The target is a DUF3055 family protein from Halobacillus.

Target sequence: MAERPFLEDFTQETSTRFVCFTAGSHRFELALMKADHFNNQTMVINLHKNRQALLDHETISKDGHLEHLFQLSAIEAEELRNYLPDLL

Starting binder sequence: NDADEERRRRKVRKVGEELGADVDYVVDDDGIPRLKVRQHADIGGRSVTVYHTISVDPRTADADSAADLDDFLVRALAVLLPLIPIIVLLQ

A model of the two together, with the target as the first chain:
């Protein structure tokens, strides 16, 4: 009835992986969420910074991208960039 | 062990109740701890039910004590549960 203008009931399935690790002198606490409509990207949630972004192997390699998305120093971002490919 | 699992299950269930989600904790046959989450949300006039399975990476389960894992899961859920419906609905 009014289900299309703004509203619809639906069921969504997602899966997430909680990961903590230390890279260099920095501890990362992440949630890595996958869902069908992420188009083979992974929603990476930085639990410390309260920031998230859809990422794949290509986007994590872009200069400055992780730094901007997660407000990381260049050193922090490089450490994360080295670990993420194995986690995606 | 069984006692640690029961304590952890109770803690994560309590966090879920406080945040409007049903949360269960199990250790599957592969030895990996998992949280099973059912969450109902109304956002922007939309009604959604999310079934969310969370696995805990073995590196994360490498805490020196079971209390460290409990604390991490409680903190992580407190951050994640409010975000899931928003992330799922807003893309």
């Amino acid at each position: 009835m009014a289900e299309r203008p703004f509203l619809e009931d639906f069921t969504q399935e997602t899966s997430t992986r909680f990961v903590c690790f230390t890279a260099g002198s920095h501890r990362f606490e992440l949630a890595l969420m996958k869902a069908d409509h992420f188009n083979n990207q992974t929603m990476v949630i930085n639990l410390h910074k309260n920031r998230q972004a859809l990422l794949d192997h290509e986007t994590i390699s872009k200069d400055g991208h992780l730094e901007h998305l997660f407000q990381l120093s260049a050193i922090e971002a490089e450490e994360l960039r080295n670990y993420l490919p194995d986690l995606l | 062990n069984d006692a640690d699992e029961e304590r952890r299950r109770r803690k994560v269930r309590k966090v879920g109740e406080e945040l409007g989600a049903d949360v269960d904790y199990v250790v599957d046959d592969d030895g990996i701890p998992r949280l099973k989450v059912r969450q109902h949300a109304d956002i922007g006039g939309r009604s959604v039910t999310v079934y969310h399975t969370i696995s805990v990476d073995p590196r994360t389960a490498d805490a020196d004590s079971a209390a460290d894992l409990d604390d991490f899961l409680v903190r992580a859920l407190a951050v994640l549960l409010p975000l899931i419906p928003i992330i799922v609905l807003l893309q």

All structures and binding outcomes here are computed predictions, and none is an experimental measurement.

## Round 1: V50T

Does V50T benefit predicted engagement of the target? No, it is inconsequential. Val50, in the binder's third strand, only grazes the target's Gln12, while the similarly shaped but polar Thr rests against it. The closer contact brings no clear advantage, and the starting sequence remains the working design.

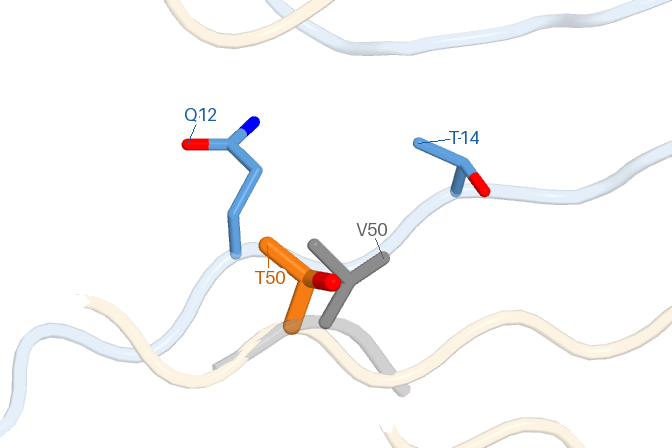
V50T beside the target's Gln12 and Thr14, with the old side chain gray, the new one orange and target residues blue. The close-ups each come from a single predicted structure, whose polar contacts are dashed; the text counts only contacts that most of the models share.

## Round 2: S47R and S55D

Are S47R and S55D together an upgrade? Yes, predicted binding improves, and both enter the working design. At one end of the binder's third strand, Ser47 has only glancing contacts, whereas Arg47 forms a backbone hydrogen bond with the target's Phe10. At the other, Asp55 keeps serine's backbone bonds to the target's Thr16 and Phe18.

Both charges plausibly suit their surroundings, with Arg47 near the target's acidic Glu8 and Asp9, and Asp55 near its Arg17. An unfavorable approach between that arginine and the binder's Arg59 also disappears. This round cannot divide the credit.

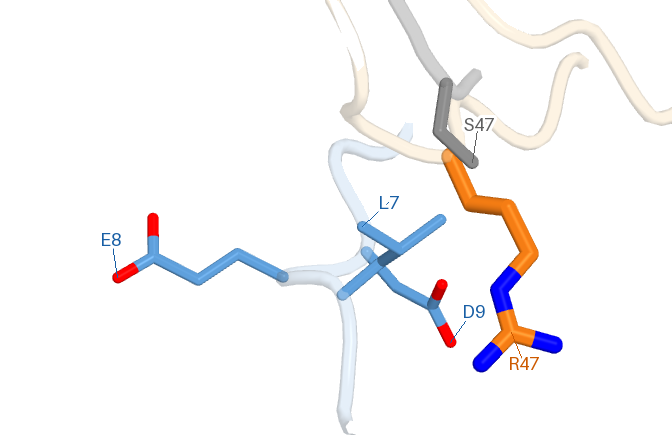
S47R with the target's Leu7, Glu8 and Asp9.

## Round 3: D55Y

Is D55Y a gain, a loss or neutral for binding? A predicted loss, so Asp55 stays. Tyrosine keeps the backbone bonds and lies against the target's Thr16 and Arg17, but the binder's Leu35, Ile54 and Asp57 each lose a contact. The bulky ring may disturb its neighbors, and it removes a negative charge near the target's Arg17.

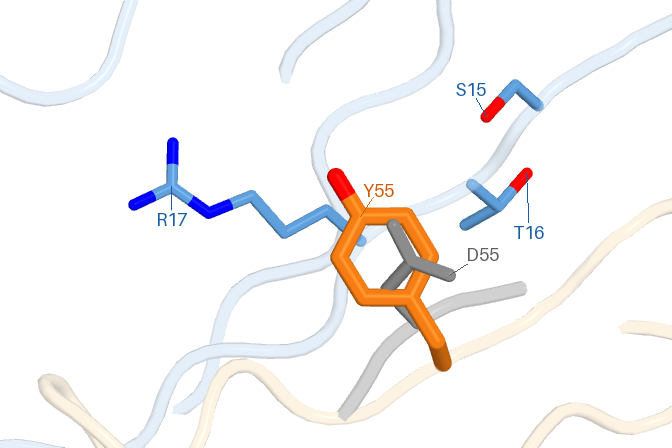
D55Y with the target's Ser15, Thr16 and Arg17.

## Round 4: D57S and V79L

Do D57S and V79L help the binder engage the target? No, they are predicted to be detrimental, and neither is kept. In the loop after the third strand, Ser57 preserves aspartate's contacts with the target's Phe18 and Val19 but loses Arg17. In the binder's second helix, Leu79 touches the target's Leu47 just as valine does. Losing an acid beside the target's arginine is the likelier cause, though it is not isolated.

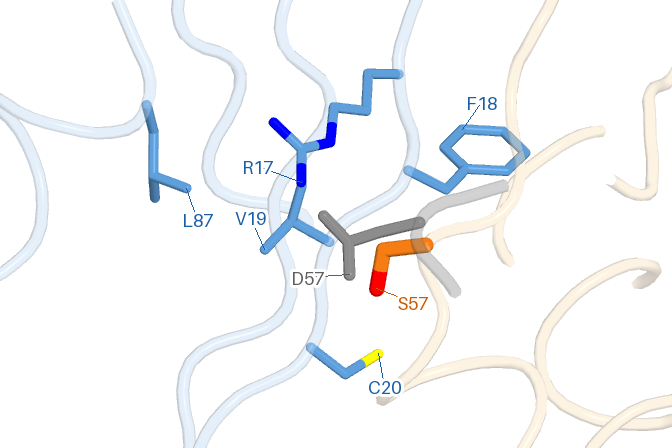
D57S with the target's Arg17, Phe18, Val19, Cys20 and Leu87.

## Round 5: D55S

Is D55S an upgrade over the working design? No, it is a predicted downgrade, and Asp55 remains. Serine adds a hydrogen bond to the backbone of the target's Thr16, but the binder's distant Arg47 loses its bond to the target's Phe10. Since this reverses just one replacement from round 2, Asp55 appears to contribute to that improvement.

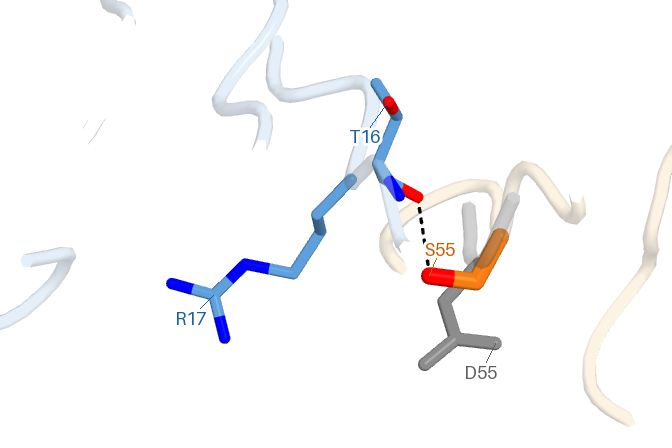
D55S with the target's Thr16 and Arg17.

## Round 6: I54V and A76V

Where do I54V and A76V fall: gain, loss or neutral? They give a large predicted loss and are dropped. The binder's Ile54 and Ala76 meet the target's Phe18 from strand and helix respectively, and neither valine keeps that contact. The binder's Leu35 and Leu73 lose the ring too. A branched side chain at 76 may crowd this hydrophobic cluster, although the two effects are not separated here.

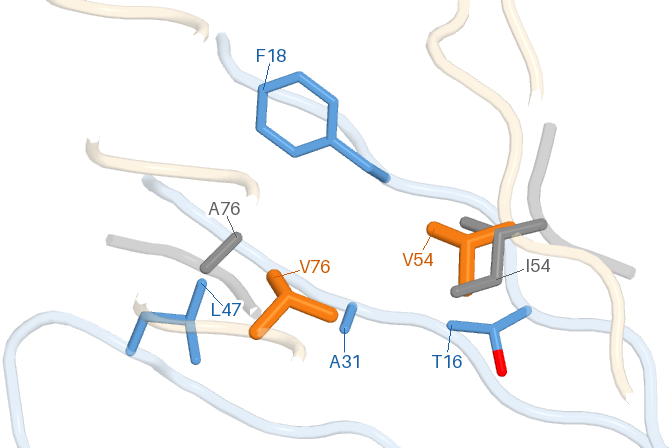
I54V and A76V with the target's Thr16, Phe18, Ala31 and Leu47.

## Round 7: R47D and I87R

Can R47D and I87R be regarded as beneficial? No, they harm predicted binding, and the working design stands. Asp47 trades a backbone bond with the target's Phe10 for one with Glu8, and puts its negative charge beside Asp9. In the second helix, Arg87 keeps isoleucine's contact with the target's Met43 but exchanges Phe38 for Gln52. Either charge repulsion or a charge on a hydrophobic patch could explain the decline.

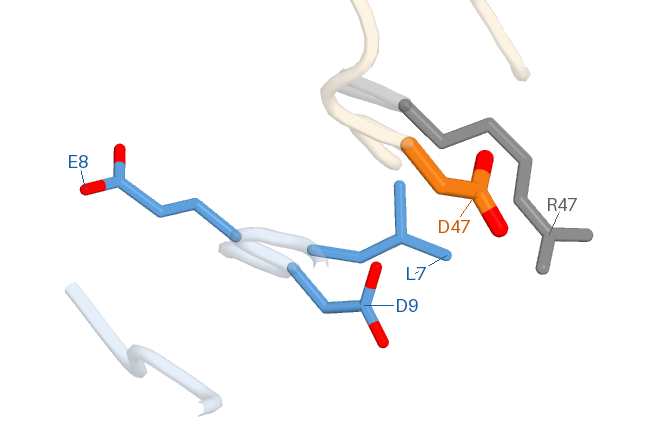
R47D with the target's Leu7, Glu8 and Asp9.

## Round 8: H52N

Is H52N an upgrade for binding? Yes, it is a predicted upgrade and is carried forward. His52, midway along the third strand, hydrogen-bonds to the target's Thr14, while Asn52 reaches both Thr14 and Thr16. The binder's neighboring Tyr51 also gains a backbone bond to that Thr14. A compact amide can donate and accept hydrogen bonds at once, which probably suits two closely spaced threonines.

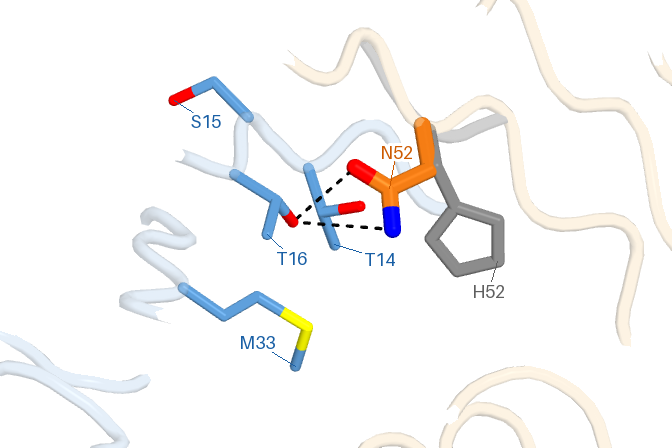
H52N with the target's Thr14, Ser15, Thr16 and Met33.

## Round 9: L35G

Does L35G count as a gain, a loss or neutral? Neutral in the prediction, so Leu35 stays. From the binder's second strand, leucine touches the target's Phe18, whereas glycine makes no lasting contact. New interactions elsewhere may compensate, including a salt bridge from the binder's Asp55 to the target's Arg17.

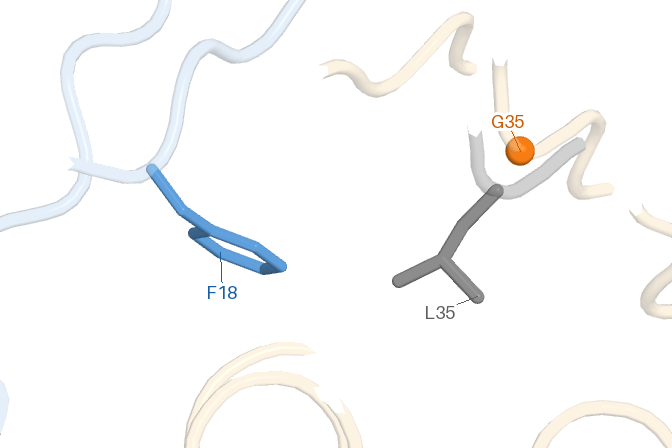
L35G with the target's Phe18.

## Round 10: D55E

Is D55E beneficial for engaging the target? No, its predicted effect is inconsequential, and it is not adopted. Glutamate keeps both the negative charge and the backbone bonds to the target's Thr16 and Phe18. Those bonds do not involve the side chain, so there appears to be room for a longer acid.

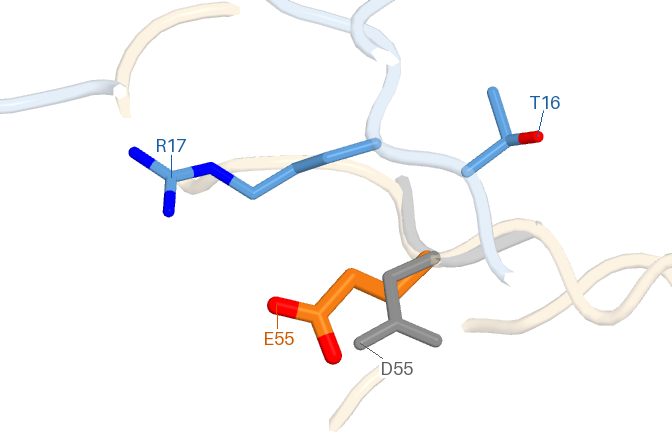
D55E with the target's Thr16 and Arg17.

## Round 11: R47K and Q91R

Do R47K and Q91R upgrade the working design? No, they are a predicted sideways move and are left out. Lys47 retains arginine's charge and its contacts with the target's Glu8, Asp9 and Phe10, adding Phe6. At the binder's C terminus, Arg91 touches the target's His37, where glutamine meets Phe38 and Met43. Either basic residue seems workable at 47.

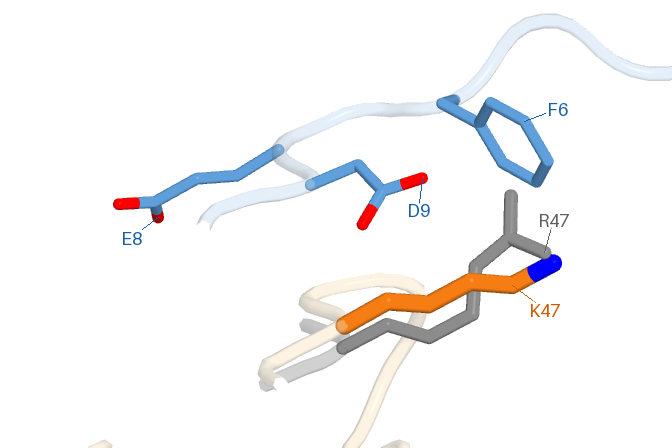
R47K with the target's Phe6, Glu8 and Asp9.

## Round 12: D55S

With Asn52 now in the binder, is D55S a gain, a loss or neutral? It is predicted to be neutral, and Asp55 is retained. Both residues make the same backbone bonds to the target's Thr16 and Phe18. Why does this differ from round 5? Perhaps Asn52 secures the strand enough to make the charge dispensable, though the contacts do not settle it.

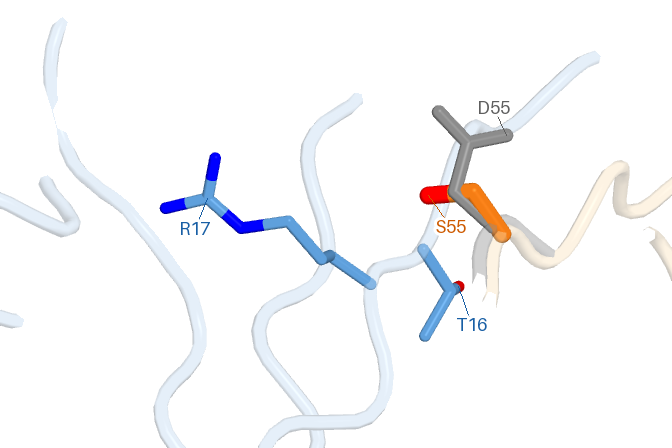
D55S in the Asn52 design, with the target's Thr16 and Arg17.

## Round 13: I54V and V88I

Do I54V and V88I benefit engagement of the target? Yes, the pair is predicted to be beneficial and joins the working design. Val54 keeps isoleucine's contacts with the target's Thr16 and Phe18. Near the end of the second helix, the longer Ile88 adds the target's Phe38 to valine's contacts with Phe10 and Gln12. The binder's Val56 also reaches the target's Phe18, and Asp55 forms a salt bridge with Arg17 on the target.

Broader hydrophobic contact may help, but neither replacement can take the credit alone. Since Val54 is tolerated here, A76V becomes the stronger suspect in round 6.

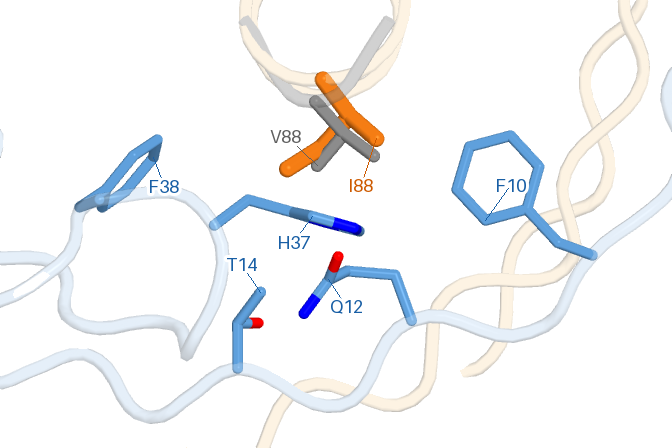
V88I with the target's Phe10, Gln12, Thr14, His37 and Phe38.

## Round 14: L80I and Q91E

Are L80I and Q91E an upgrade? No, predicted binding moves sideways, and neither is kept. In the second helix, Ile80 meets the target's Phe18 as leucine does. Glu91 replaces a faint contact with the target's Met43 by a hydrogen bond to His37. A chain end is often mobile, which may limit the value of that bond.

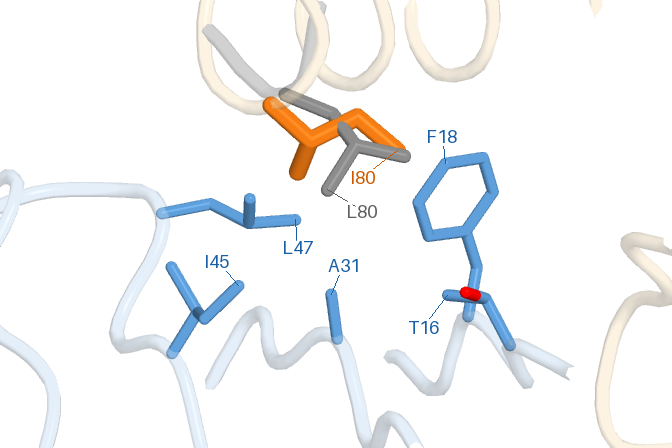
L80I with the target's Thr16, Phe18, Ala31, Ile45 and Leu47.

## Round 15: L80I and L83W

Do L80I and L83W amount to a gain, a loss or neither? A predicted loss, leaving the working design unchanged. Ile80 keeps the target's Phe18 and adds Ile45. One helical turn along, Trp83 gives up leucine's packing against the target's Gln52 for a hydrogen bond to Asn50. Because Ile80 is tolerated in round 14, the large indole is the more probable cause.

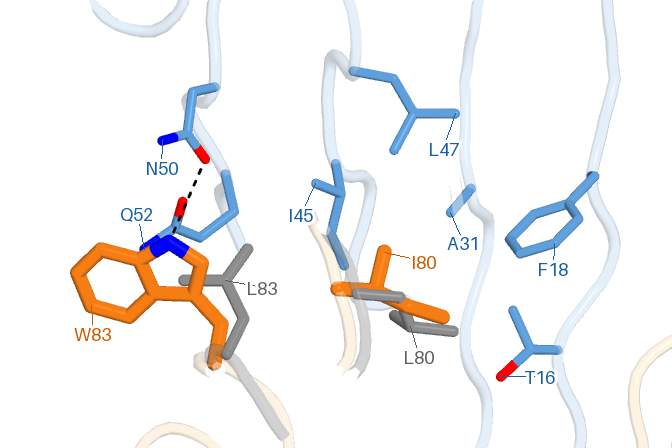
L80I and L83W with the target's Thr16, Phe18, Ala31, Ile45, Leu47, Asn50 and Gln52.

## Round 16: V79A

Can V79A be considered beneficial? No, it makes little predicted difference, so Val79 stays. Alanine still reaches the target's Leu47 from the second helix, suggesting that this contact needs little hydrophobic bulk.

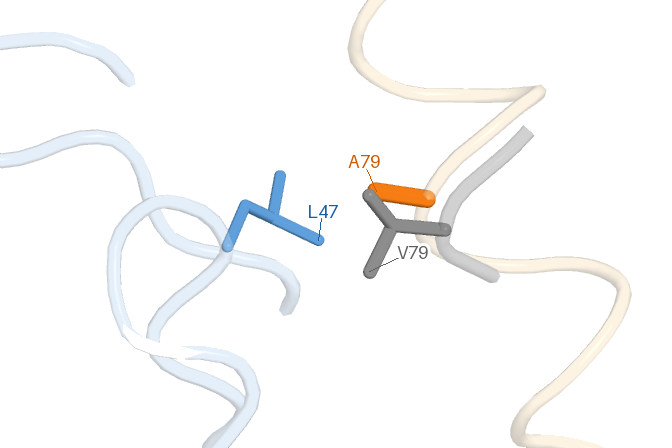
V79A with the target's Leu47.

## Round 17: N52H and V56A

Are N52H and V56A an upgrade over the working design? No, they are a steep predicted downgrade and are discarded. His52 bonds to the target's Thr14 but loses asparagine's bonds to Thr16, and Ala56 loses valine's contact with the target's Phe18. Between them, the binder's Asp55 loses its salt bridge and one of its backbone partners, suggesting that this end of the strand loosens. Round 8 implicates histidine, but alanine may add to the damage.

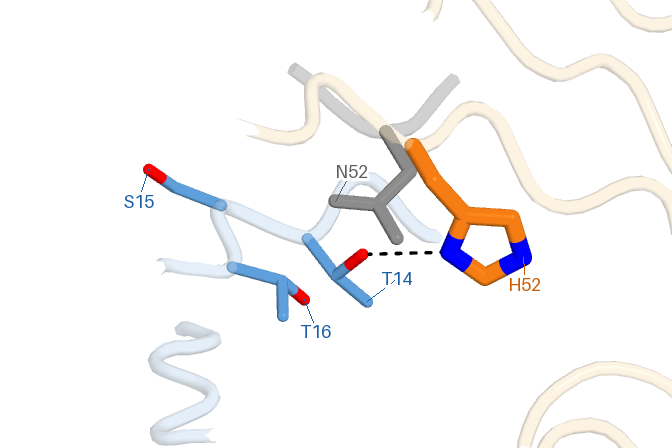
N52H with the target's Thr14, Ser15 and Thr16.

## Round 18: V56Y

Is V56Y a gain, a loss or neutral? Neutral for predicted binding, so Val56 remains. At the end of the third strand, tyrosine touches the target's Phe18 as valine does, while the binder's Asp57 loses contact with the target's Arg17. The larger ring seems to fit without adding anything useful.

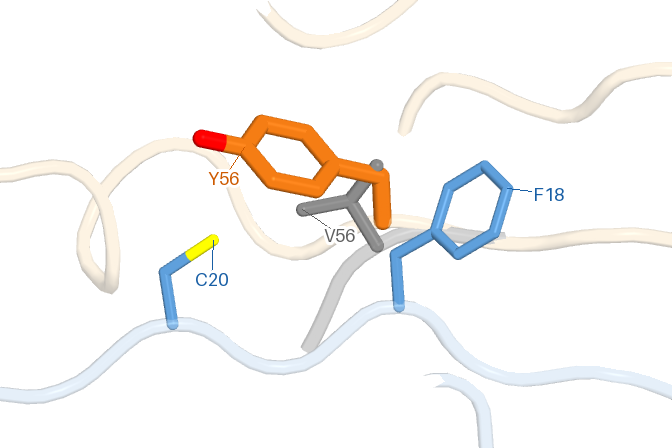
V56Y with the target's Phe18 and Cys20.

## What the target wants

The best design comes from round 13. It carries S47R, H52N, I54V, S55D and V88I, and is predicted to bind far better than the starting sequence.

Final binder sequence: NDADEERRRRKVRKVGEELGADVDYVVDDDGIPRLKVRQHADIGGRRVTVYNTVDVDPRTADADSAADLDDFLVRALAVLLPLIPIIILLQ

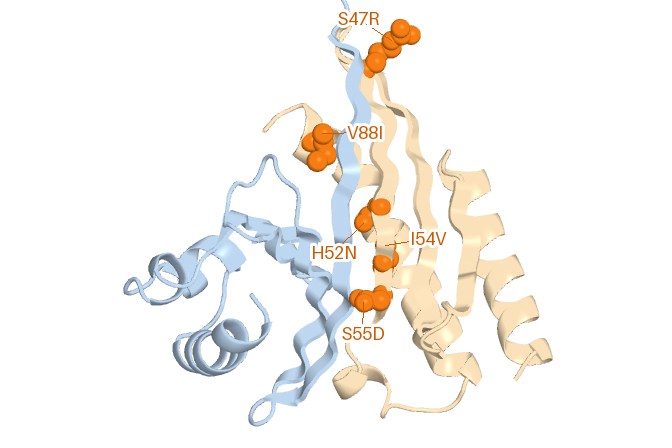
The final complex, with the target pale blue, the binder pale orange and side chains that differ from the start as orange spheres.

The predictions favor a binder strand that pairs with the target's backbone from Glu8 to Phe18, through binder positions 47, 49, 51, 53 and 55, continuing to 57. Along it, they favor Arg or Lys at 47 near the target's acids, Asn at 52 between its threonines, and Asp at 57 beside its Arg17. An acid suits 55, though Ser is tolerated once Asn52 is present.

They also favor hydrophobic cover for the target's Phe18, supplied by the binder's Val54, Val56, Phe72, Leu73, small Ala76 and Leu80. Further along the helix, Ile87 and Ile88 cover the patch around the target's Phe38, while the binder's Arg75 forms a salt bridge with the target's Glu29. Binder positions 35, 50, 79 and 91 appear more forgiving.

The predictions argue against His at 52 and Tyr at 55. Less certainly, because these come in pairs, they disfavor an acid at 47, Ala at 56, Ser at 57, added bulk at 76 or 83, and Arg at 87.